The target is a hydrogenase maturation protease from Candidatus Kryptonia, or possibly one domain of it: MKGNREKNFLIVGVGNVFRGDDAVGILIARFLKRCFKENVKIIGVETSFDELIQFFGDYDLIIFIDAIKSGEKPGKIYRLKFGVDKIPAQLEFFSTHSVGLIEYIEIAKALGKLPKELIIYGIVGKDFDVGSSISSEVRVSCKEIIREILSEIGA

The starting binder is a nanobody, numbered sequentially along its chain: QVQLQESGGGLVQPGGSLRLSCAASGRSVDDDPMSWFRQAPGKEREFVATAIFRNGRTFYADSVQGRFTVSRDNAKNTVYLQMNSLKPEDTAVYYCAIHDIDLDDLDADYWGQGTQVTVSS

Predicted starting complex, target first:
């Protein structure tokens, strides 16, 4: 009899800790690591997904957390289920050199490596300058996202 | 400031039960995630459970799922770990922690001093 296994989660915080609100994904990942240590797979990604993309299919649920640029009110939260919700084209997610977060996910799809469920939490940032700290609006949204993630993965 | 004090540890036979308490001061147990960790001699600190009392969610390590339950008493600002069907492998010092959600993540966690649980025939 099958179907009673525990869900396998991956949480990926995306960003750059040295660039203001672009730090949010990494900071949320660090917080969650303190709550669970190695019991839940949690990683921070500051450069690229190249090594990770082939393992996306090993998970029941992947949650990405990323700061976005959109011109909208700082701190606005998007919760987007990939393949279900339409991702607005004007949203500018994490991008390294030549490949952005959404493009990495589309590559994983083309390789047949998507998890059963993939959720992206996007937070509209205010300030992305080198040396800037997290803005107050974005910090409030970090708390809300952390609580949402804990609800997603809790019993 | 924030202080946590564990109690309720002791010696118990396999199959027995214990209830650990974690009394908190300086911060409400409802405001931040609350965790139990344990450490056996010569081993790394191991995750046991995390609770988010504001929304009623709990998360347990596979090794304790179904045997341990986290609860709280808001009037006493105290978190409990009910441990049933105890095994020798559960022998450890048990710690409670508050994970401050408001962090720049450098000074986040508040830890108690621990309470010893020994499961032995």
């Amino acid at each position: 009899m099958k179907g009673n296994r525990e869900k396998n989660f991956l949480i990926v915080g995306v960003g750059n800790v040295f660039r203001g609100d672009d730090a949010v994904g990494i900071l949320i990942a660090r917080f969650l690591k303190r709550c669970f240590k190695e019991n839940v797979k949690i990683i921070g990604v500051e450069t690229s997904f190249d090594e990770l993309i082939q393992f996306f299919g090993d998970y029941d649920l992947i949650i990405f957390i990323d700061a976005i640029k959109s011109g909208e009110k700082p701190g606005k939260i998007y919760r987007l289920k990939f393949g279900v919700d339409k991702i607005p084209a004007q949203l500018e997610f994490f991008s390294t050199h030549s490949v952005g977060l959404i493009e990495y996910i589309e590559i994983a799809k083309a390789l047949g490596k998507l998890p059963k469920e993939l959720i992206i939490y996007g937070i509209v940032g205010k300030d992305f300058d080198v040396g800037s700290s997290i803005s107050s609006e974005v910090r409030v949204s970090c708390k809300e996202i952390i609580r949402e993630i804990l609800s997603e993965i809790g019993a | 400031q924030v202080q946590l004090q564990e109690s309720g540890g002791g010696l118990v036979q396999p199959g027995g039960s214990l209830r650990l308490s974690c009394a908190a001061s300086g911060r409400s147990v409802d405001d931040d995630p609350m965790s139990w960790f344990r450490q056996a001699p010569g081993k790394e600190r191991e995750f046991v459970a995390t609770a988010i009392f504001r929304n009623g969610r709990t998360f347990y390590a596979d090794s304790v799922q179904g045997r341990f339950t986290v609860s709280r008493d808001n009037a006493k600002n105290t978190v409990y770990l009910q441990m049933n069907s105890l095994k020798p492998e559960d022998t450890a010092v048990y710690y409670c922690a508050i994970h401050d959600i408001d962090l720049d993540d450098l000074d986040a966690d508040y830890w108690g001093q621990g309470t010893q649980v020994t499961v032995s025939s």

All structures and outcomes here are model predictions, untested by experiment.

What happens when the binder's CDR3 takes the mutation His99→Trp? Computed binding goes down. The histidine rests against the target's Phe31 and Cys35, whereas the tryptophan variant cannot be placed reliably. The larger double ring may not fit against this helix.

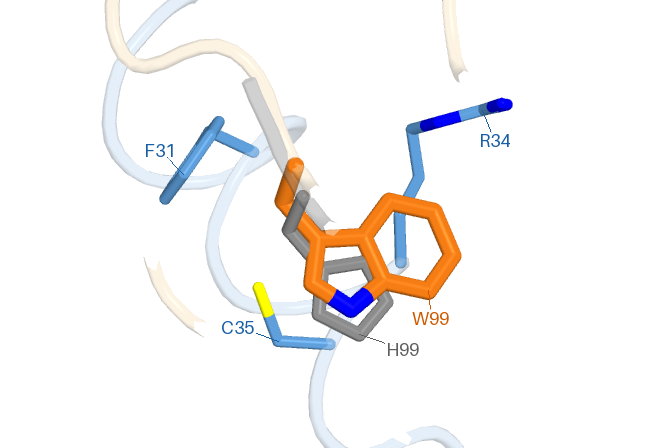
His99→Trp beside target Phe31, Arg34 and Cys35, with the old side chain gray, the new one orange and target residues blue. In every panel, a dashed line is a polar contact in that particular model; a bond that most other predictions lack is treated as absent in the text.

How does the binder fare with Ser35→Gly/Phe59→Leu/Leu103→Ala/Asp105→Glu? Computed binding drops sharply, and no dependable pose emerges. Three of the original residues only graze the target, but Phe59 in CDR2 lies against target Phe36, Val40, Ile153 and Gly154. Losing an aromatic ring from that largely nonpolar patch is a plausible cause, though this round cannot separate the four mutations.

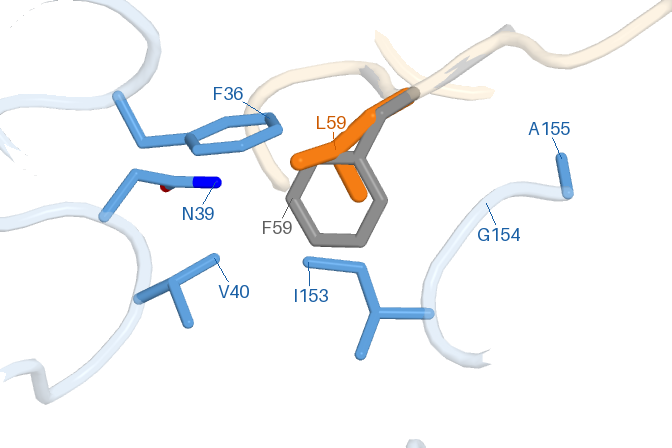
Phe59→Leu near target Phe36, Val40, Ile153 and Gly154, with the two designs superimposed.

What does Asn55→Tyr do in CDR2? Computed binding goes up sharply, and this variant becomes the parent sequence, the best so far and the base for further mutations. Asparagine only brushes target Arg147 and Ser151, while tyrosine lies across Leu150, Ser151 and Gly154. A broad ring probably suits this stretch of helix, where small side chains leave room to approach. Other contacts rearrange too: binder Ile52 gains target Phe36, and binder Phe47 trades Phe36 and Asn39 for Lys37.

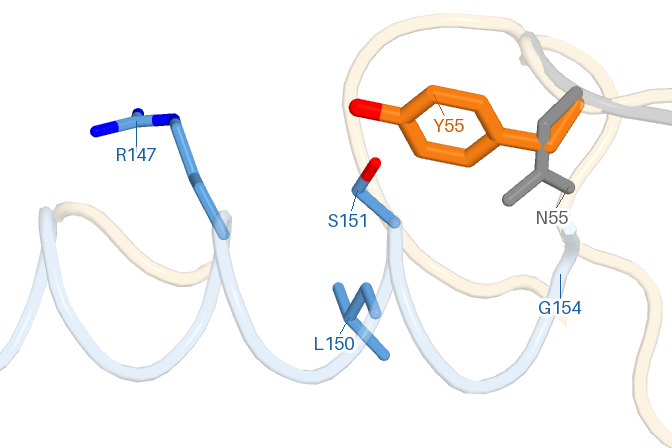
Asn55→Tyr with target Arg147, Leu150, Ser151 and Gly154, the two designs superimposed.

Does the nearby mutation Ile52→Leu make a difference? Computed binding goes up, so Leu52 joins Tyr55 in the parent sequence. In the parent, the isoleucine packs against target Phe36; leucine keeps that contact and also reaches Leu150. The two side chains are the same size, so branching farther from the backbone seems to be what lets leucine bridge both hydrophobic residues.

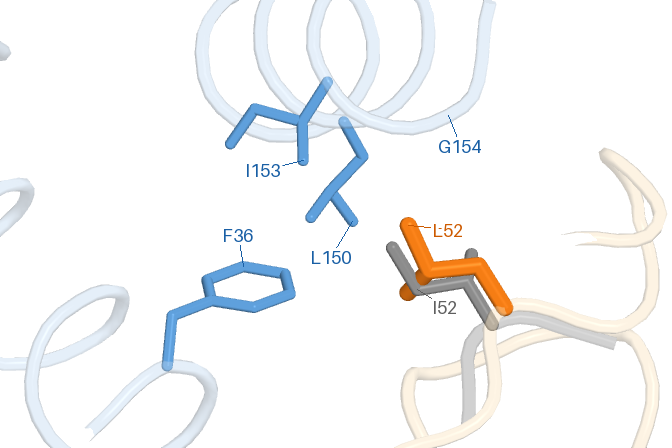
Ile52→Leu beside target Phe36 and Leu150.

What follows from reversing a CDR2 charge with Arg57→Glu? Computed binding falls steeply, leaving no trustworthy pose. The arginine forms a salt bridge with target Glu6, donates a hydrogen bond to the backbone of Ile153 and leans on Gly154. Glutamate can make neither polar interaction, and would probably be repelled by Glu6.

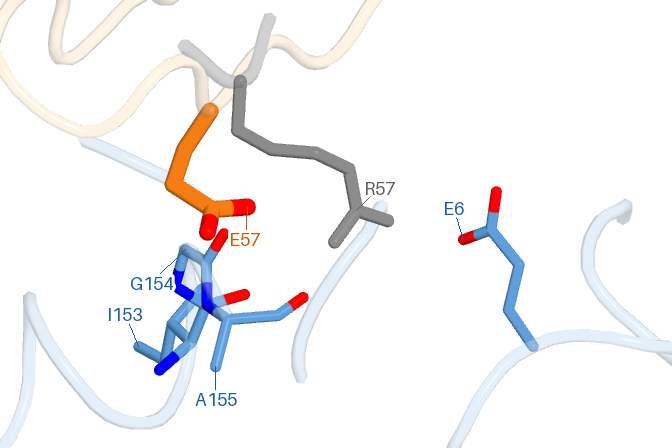
Arg57→Glu near target Glu6, Ile153 and Gly154, with the two designs superimposed.

And if the binder takes Tyr55→Ala/Thr58→Val/Leu103→Ser/Ala108→Pro? Computed binding goes far down, and the model cannot settle on a pose. Thr58 and Leu103 have no lasting target contact in the parent, and Ala108 just skims target Arg34. Removing the tyrosine ring from target Leu150, Ser151 and Gly154 is the likeliest cause, although proline could also distort CDR3.

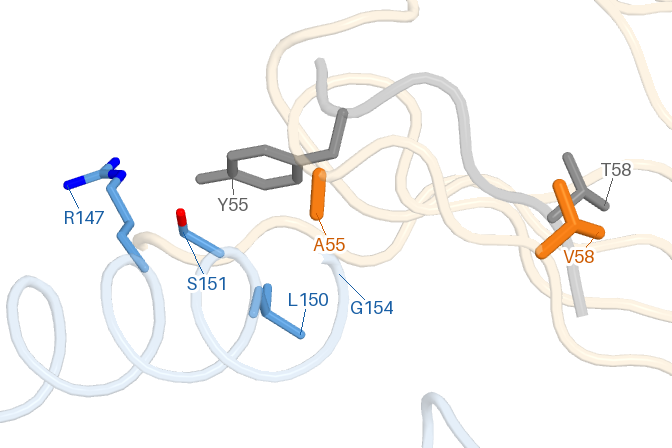
Tyr55→Ala and Thr58→Val, shown with target Arg147, Leu150, Ser151 and Gly154.

How does Asp109→Trp play out in CDR3? Computed binding stays about level, and the parent sequence is kept. Tryptophan still packs against target Arg34 but gives up the aspartate's salt bridge. Binder Asp107 also loses its bridge to that arginine, while binder His99 gains a hydrogen bond to it. These changes may offset one another, or the salt bridges may contribute little.

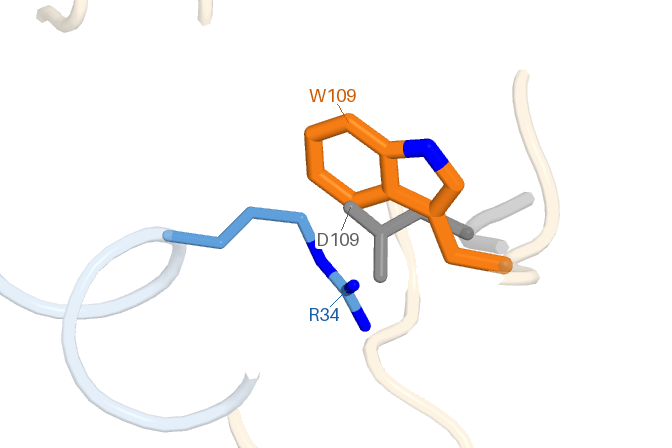
Asp109→Trp beside target Arg34.

What about Asp107→Ser in the same loop? There is no real change in computed binding, so Asp107 stays. The aspartate pairs with both Arg30 and Arg34 of the target, whereas serine only grazes Arg34. Salt bridges on a protein's surface often add little, because water already satisfies the separate charges well, and that may be the case here.

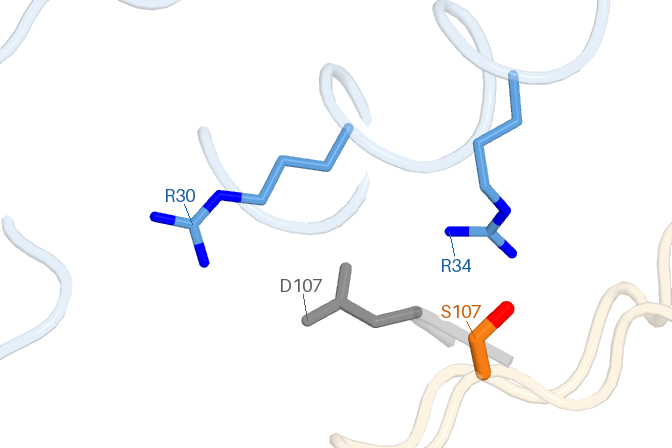
Asp107→Ser near target Arg30 and Arg34.

What is the effect of Thr50→Tyr in CDR2? Computed binding goes down heavily, with no reliable placement of the binder. Threonine sits against target Cys35 and hydrogen-bonds to its backbone. Tyrosine also has a hydroxyl, but carries it much farther out, so it probably loses that bond and crowds a tight spot.

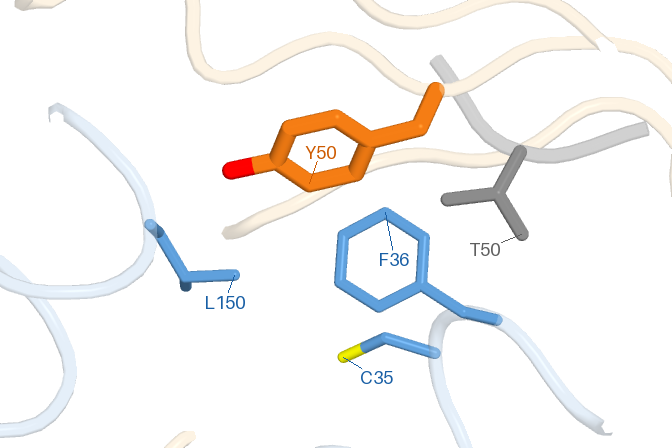
Thr50→Tyr among target Cys35, Phe36 and Leu150.

Does Arg27→Ser in the binder's CDR1 matter? Computed binding is essentially unchanged, and the mutation is not kept. The arginine lies near another positive charge, target Arg147, while serine makes no persistent contact. Any repulsion that this relieves appears to be weak.

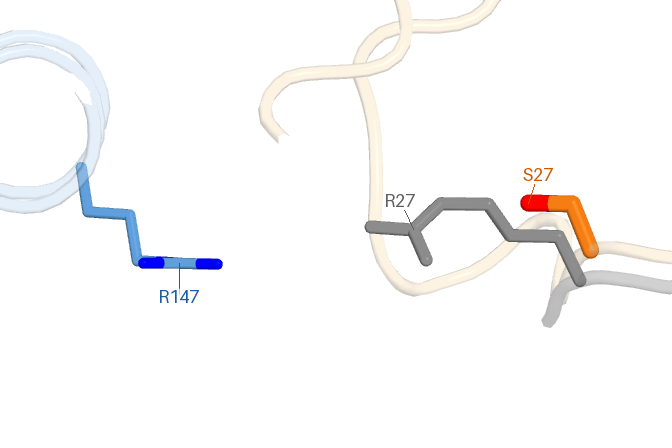
Arg27→Ser near target Arg147.

What does the binder make of Leu52→Phe? Computed binding goes down sharply. Phenylalanine touches the same target residues as leucine, Phe36 and Leu150, so its own contacts do not explain the loss. Around it, however, binder Pro33 loses target Leu150 and binder Tyr55 trades Ser151 for Arg147. The larger ring may be nudging its neighbors out of their best positions.

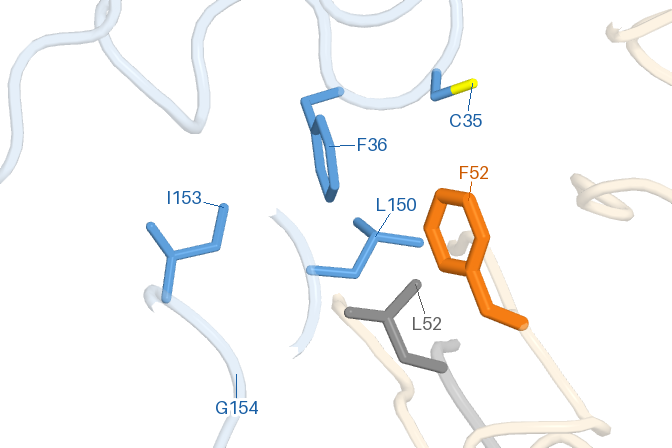
Leu52→Phe among target Cys35, Phe36, Leu150 and Ile153.

Where does Arg54→Gln/Arg57→Thr/Asp100→Pro/Leu106→Ile lead? Computed binding drops a long way, and the binder shifts on the target. Thr57 touches target Leu150 and Ser151 instead of making the arginine's links to Glu6 and Ile153. Ile106 loses the leucine's packing on target Ile146 and its backbone hydrogen bond to Arg34. Gln54 no longer sets a positive charge near target Arg147, and Pro100, like the aspartate before it, makes only glancing contact. The losses at 57 and 106 look the most costly, but neither is isolated here.

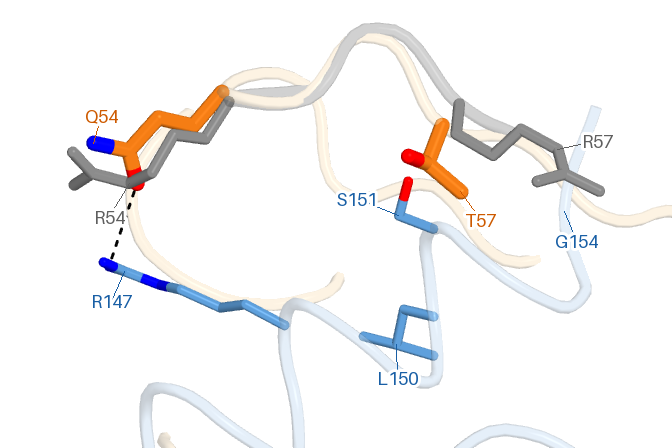
Arg57→Thr and Arg54→Gln with target Arg147, Leu150, Ser151 and Gly154, the two designs superimposed.

What happens with Tyr55→Leu? Computed binding goes down. The pose shifts, and leucine packs against target Arg147 rather than covering Leu150, Ser151 and Gly154. Taken with the asparagine and alanine variants, this suggests that the site favors tyrosine's long, flat shape, and that being hydrophobic is not enough.

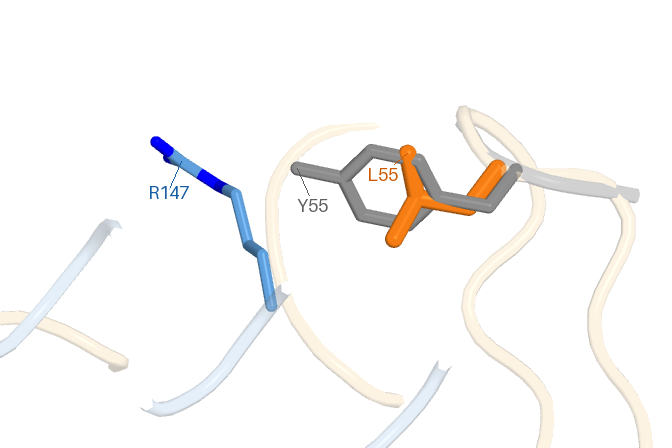
Tyr55→Leu beside target Arg147, with the two designs superimposed.

How does Arg54→Val turn out on its own? Computed binding holds roughly steady, and the parent sequence stands. Valine removes the positive charge near target Arg147 and makes no lasting contact itself. As with binder Arg27, having a like charge near this arginine seems to cost little.

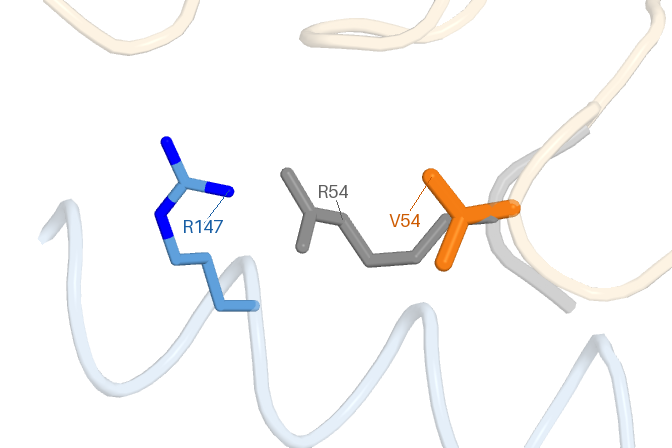
Arg54→Val near target Arg147.

What comes of His99→Lys in CDR3? Computed binding falls sharply. Lysine packs against the same target residues as the parent's histidine, Phe31, Arg34 and Cys35, but brings a positive charge close to Arg34. Repulsion within a closely packed site is a likely reason. Together with the tryptophan result, it points to a need for a compact, mostly neutral side chain.

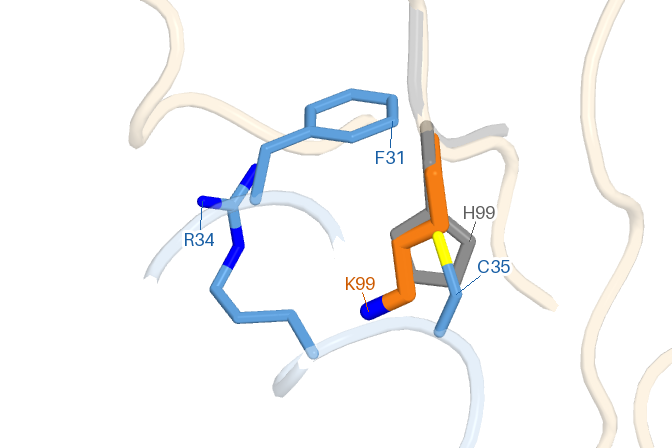
His99→Lys beside target Phe31, Arg34 and Cys35.

Does Asp107→Gln behave like the serine at that position? Computed binding again barely moves, and the aspartate is retained. Glutamine gives up the salt bridges to target Arg30 and Arg34 and only brushes the latter. With two neutral replacements tolerated, this charge looks dispensable.

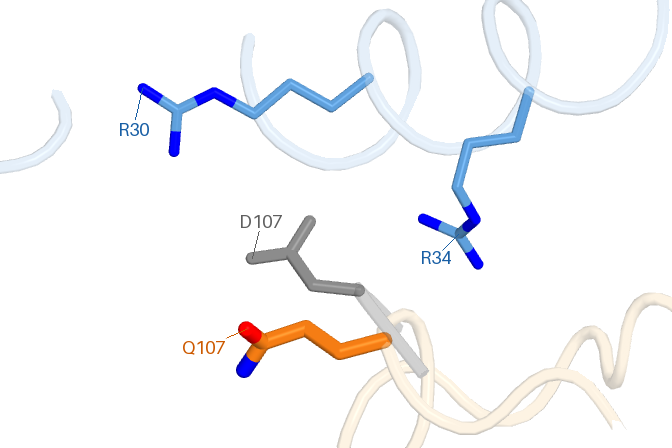
Asp107→Gln near target Arg30 and Arg34.

What does Met34→Val/Thr58→Val/Leu103→Ser/Ala108→Ile do to the binder? Computed binding goes up, and all four mutations enter the parent sequence. Their own contacts do not explain the gain: positions 34, 58 and 103 have no stable target contact before or after, and 108 still only skims target Arg34. Elsewhere, binder Pro33 gains target Phe31, Tyr55 hydrogen-bonds to the backbone of target Arg147, and Asp105 forms a salt bridge with target Arg139, while Asp107 loses its bridge to Arg34. The loops may be settling differently, but no single mutation can take the credit. Val58 and Ser103 also appeared alongside Tyr55→Ala and Ala108→Pro, which makes those two the stronger suspects for that earlier drop.

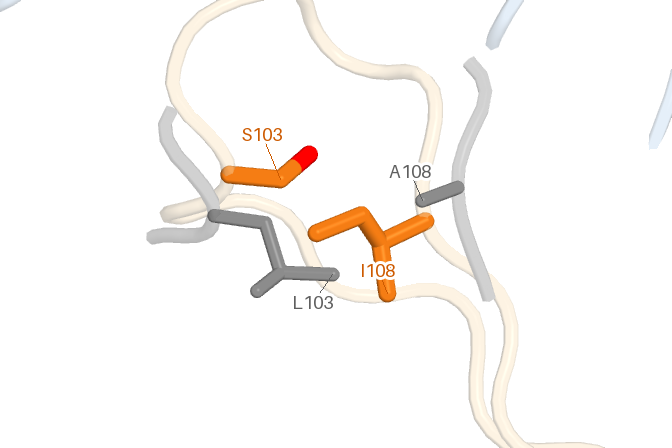
Leu103→Ser and Ala108→Ile, with no target residue close enough to be drawn.

That round gives the best design overall. It carries Met34→Val/Ile52→Leu/Asn55→Tyr/Thr58→Val/Leu103→Ser/Ala108→Ile, has a confidently predicted interface, and stands far above the start in computed binding.

Its sequence is: QVQLQESGGGLVQPGGSLRLSCAASGRSVDDDPVSWFRQAPGKEREFVATALFRYGRVFYADSVQGRFTVSRDNAKNTVYLQMNSLKPEDTAVYYCAIHDIDSDDLDIDYWGQGTQVTVSS

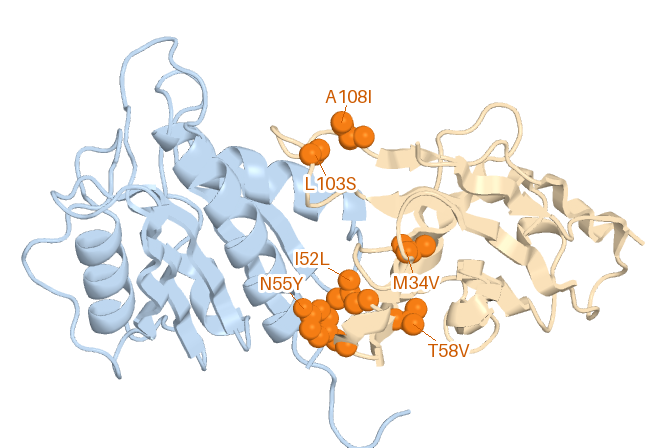
The whole final complex, with the target pale blue, the binder pale orange and the side chains that differ from the start as orange spheres.

The predictions favor a binder that closely fits the largely nonpolar surface around target Phe31, Cys35, Phe36 and Leu150. In CDR2, that means tyrosine at 55 to cover target Leu150, Ser151 and Gly154, leucine at 52 to bridge Phe36 and Leu150, and a small hydrogen-bonding threonine at 50 against Cys35. Arginine at 57 suits target Glu6 and the backbone of Ile153. In CDR3, a compact histidine at 99 is preferred against target Phe31 and Cys35. Binder Pro33, Phe59, Ile101 and Leu106 add nonpolar packing, though none was mutated alone, so their individual importance is less certain.

The predictions argue against bulky rings at binder positions 50, 52 and 99, a positive charge at 99, a negative charge at 57, and smaller side chains at 55. They are largely indifferent to removing any one of the binder's charges at 27, 54, 107 or 109. On this target, computed binding responds mainly to shape and well-placed polar groups in the closely packed part of the interface.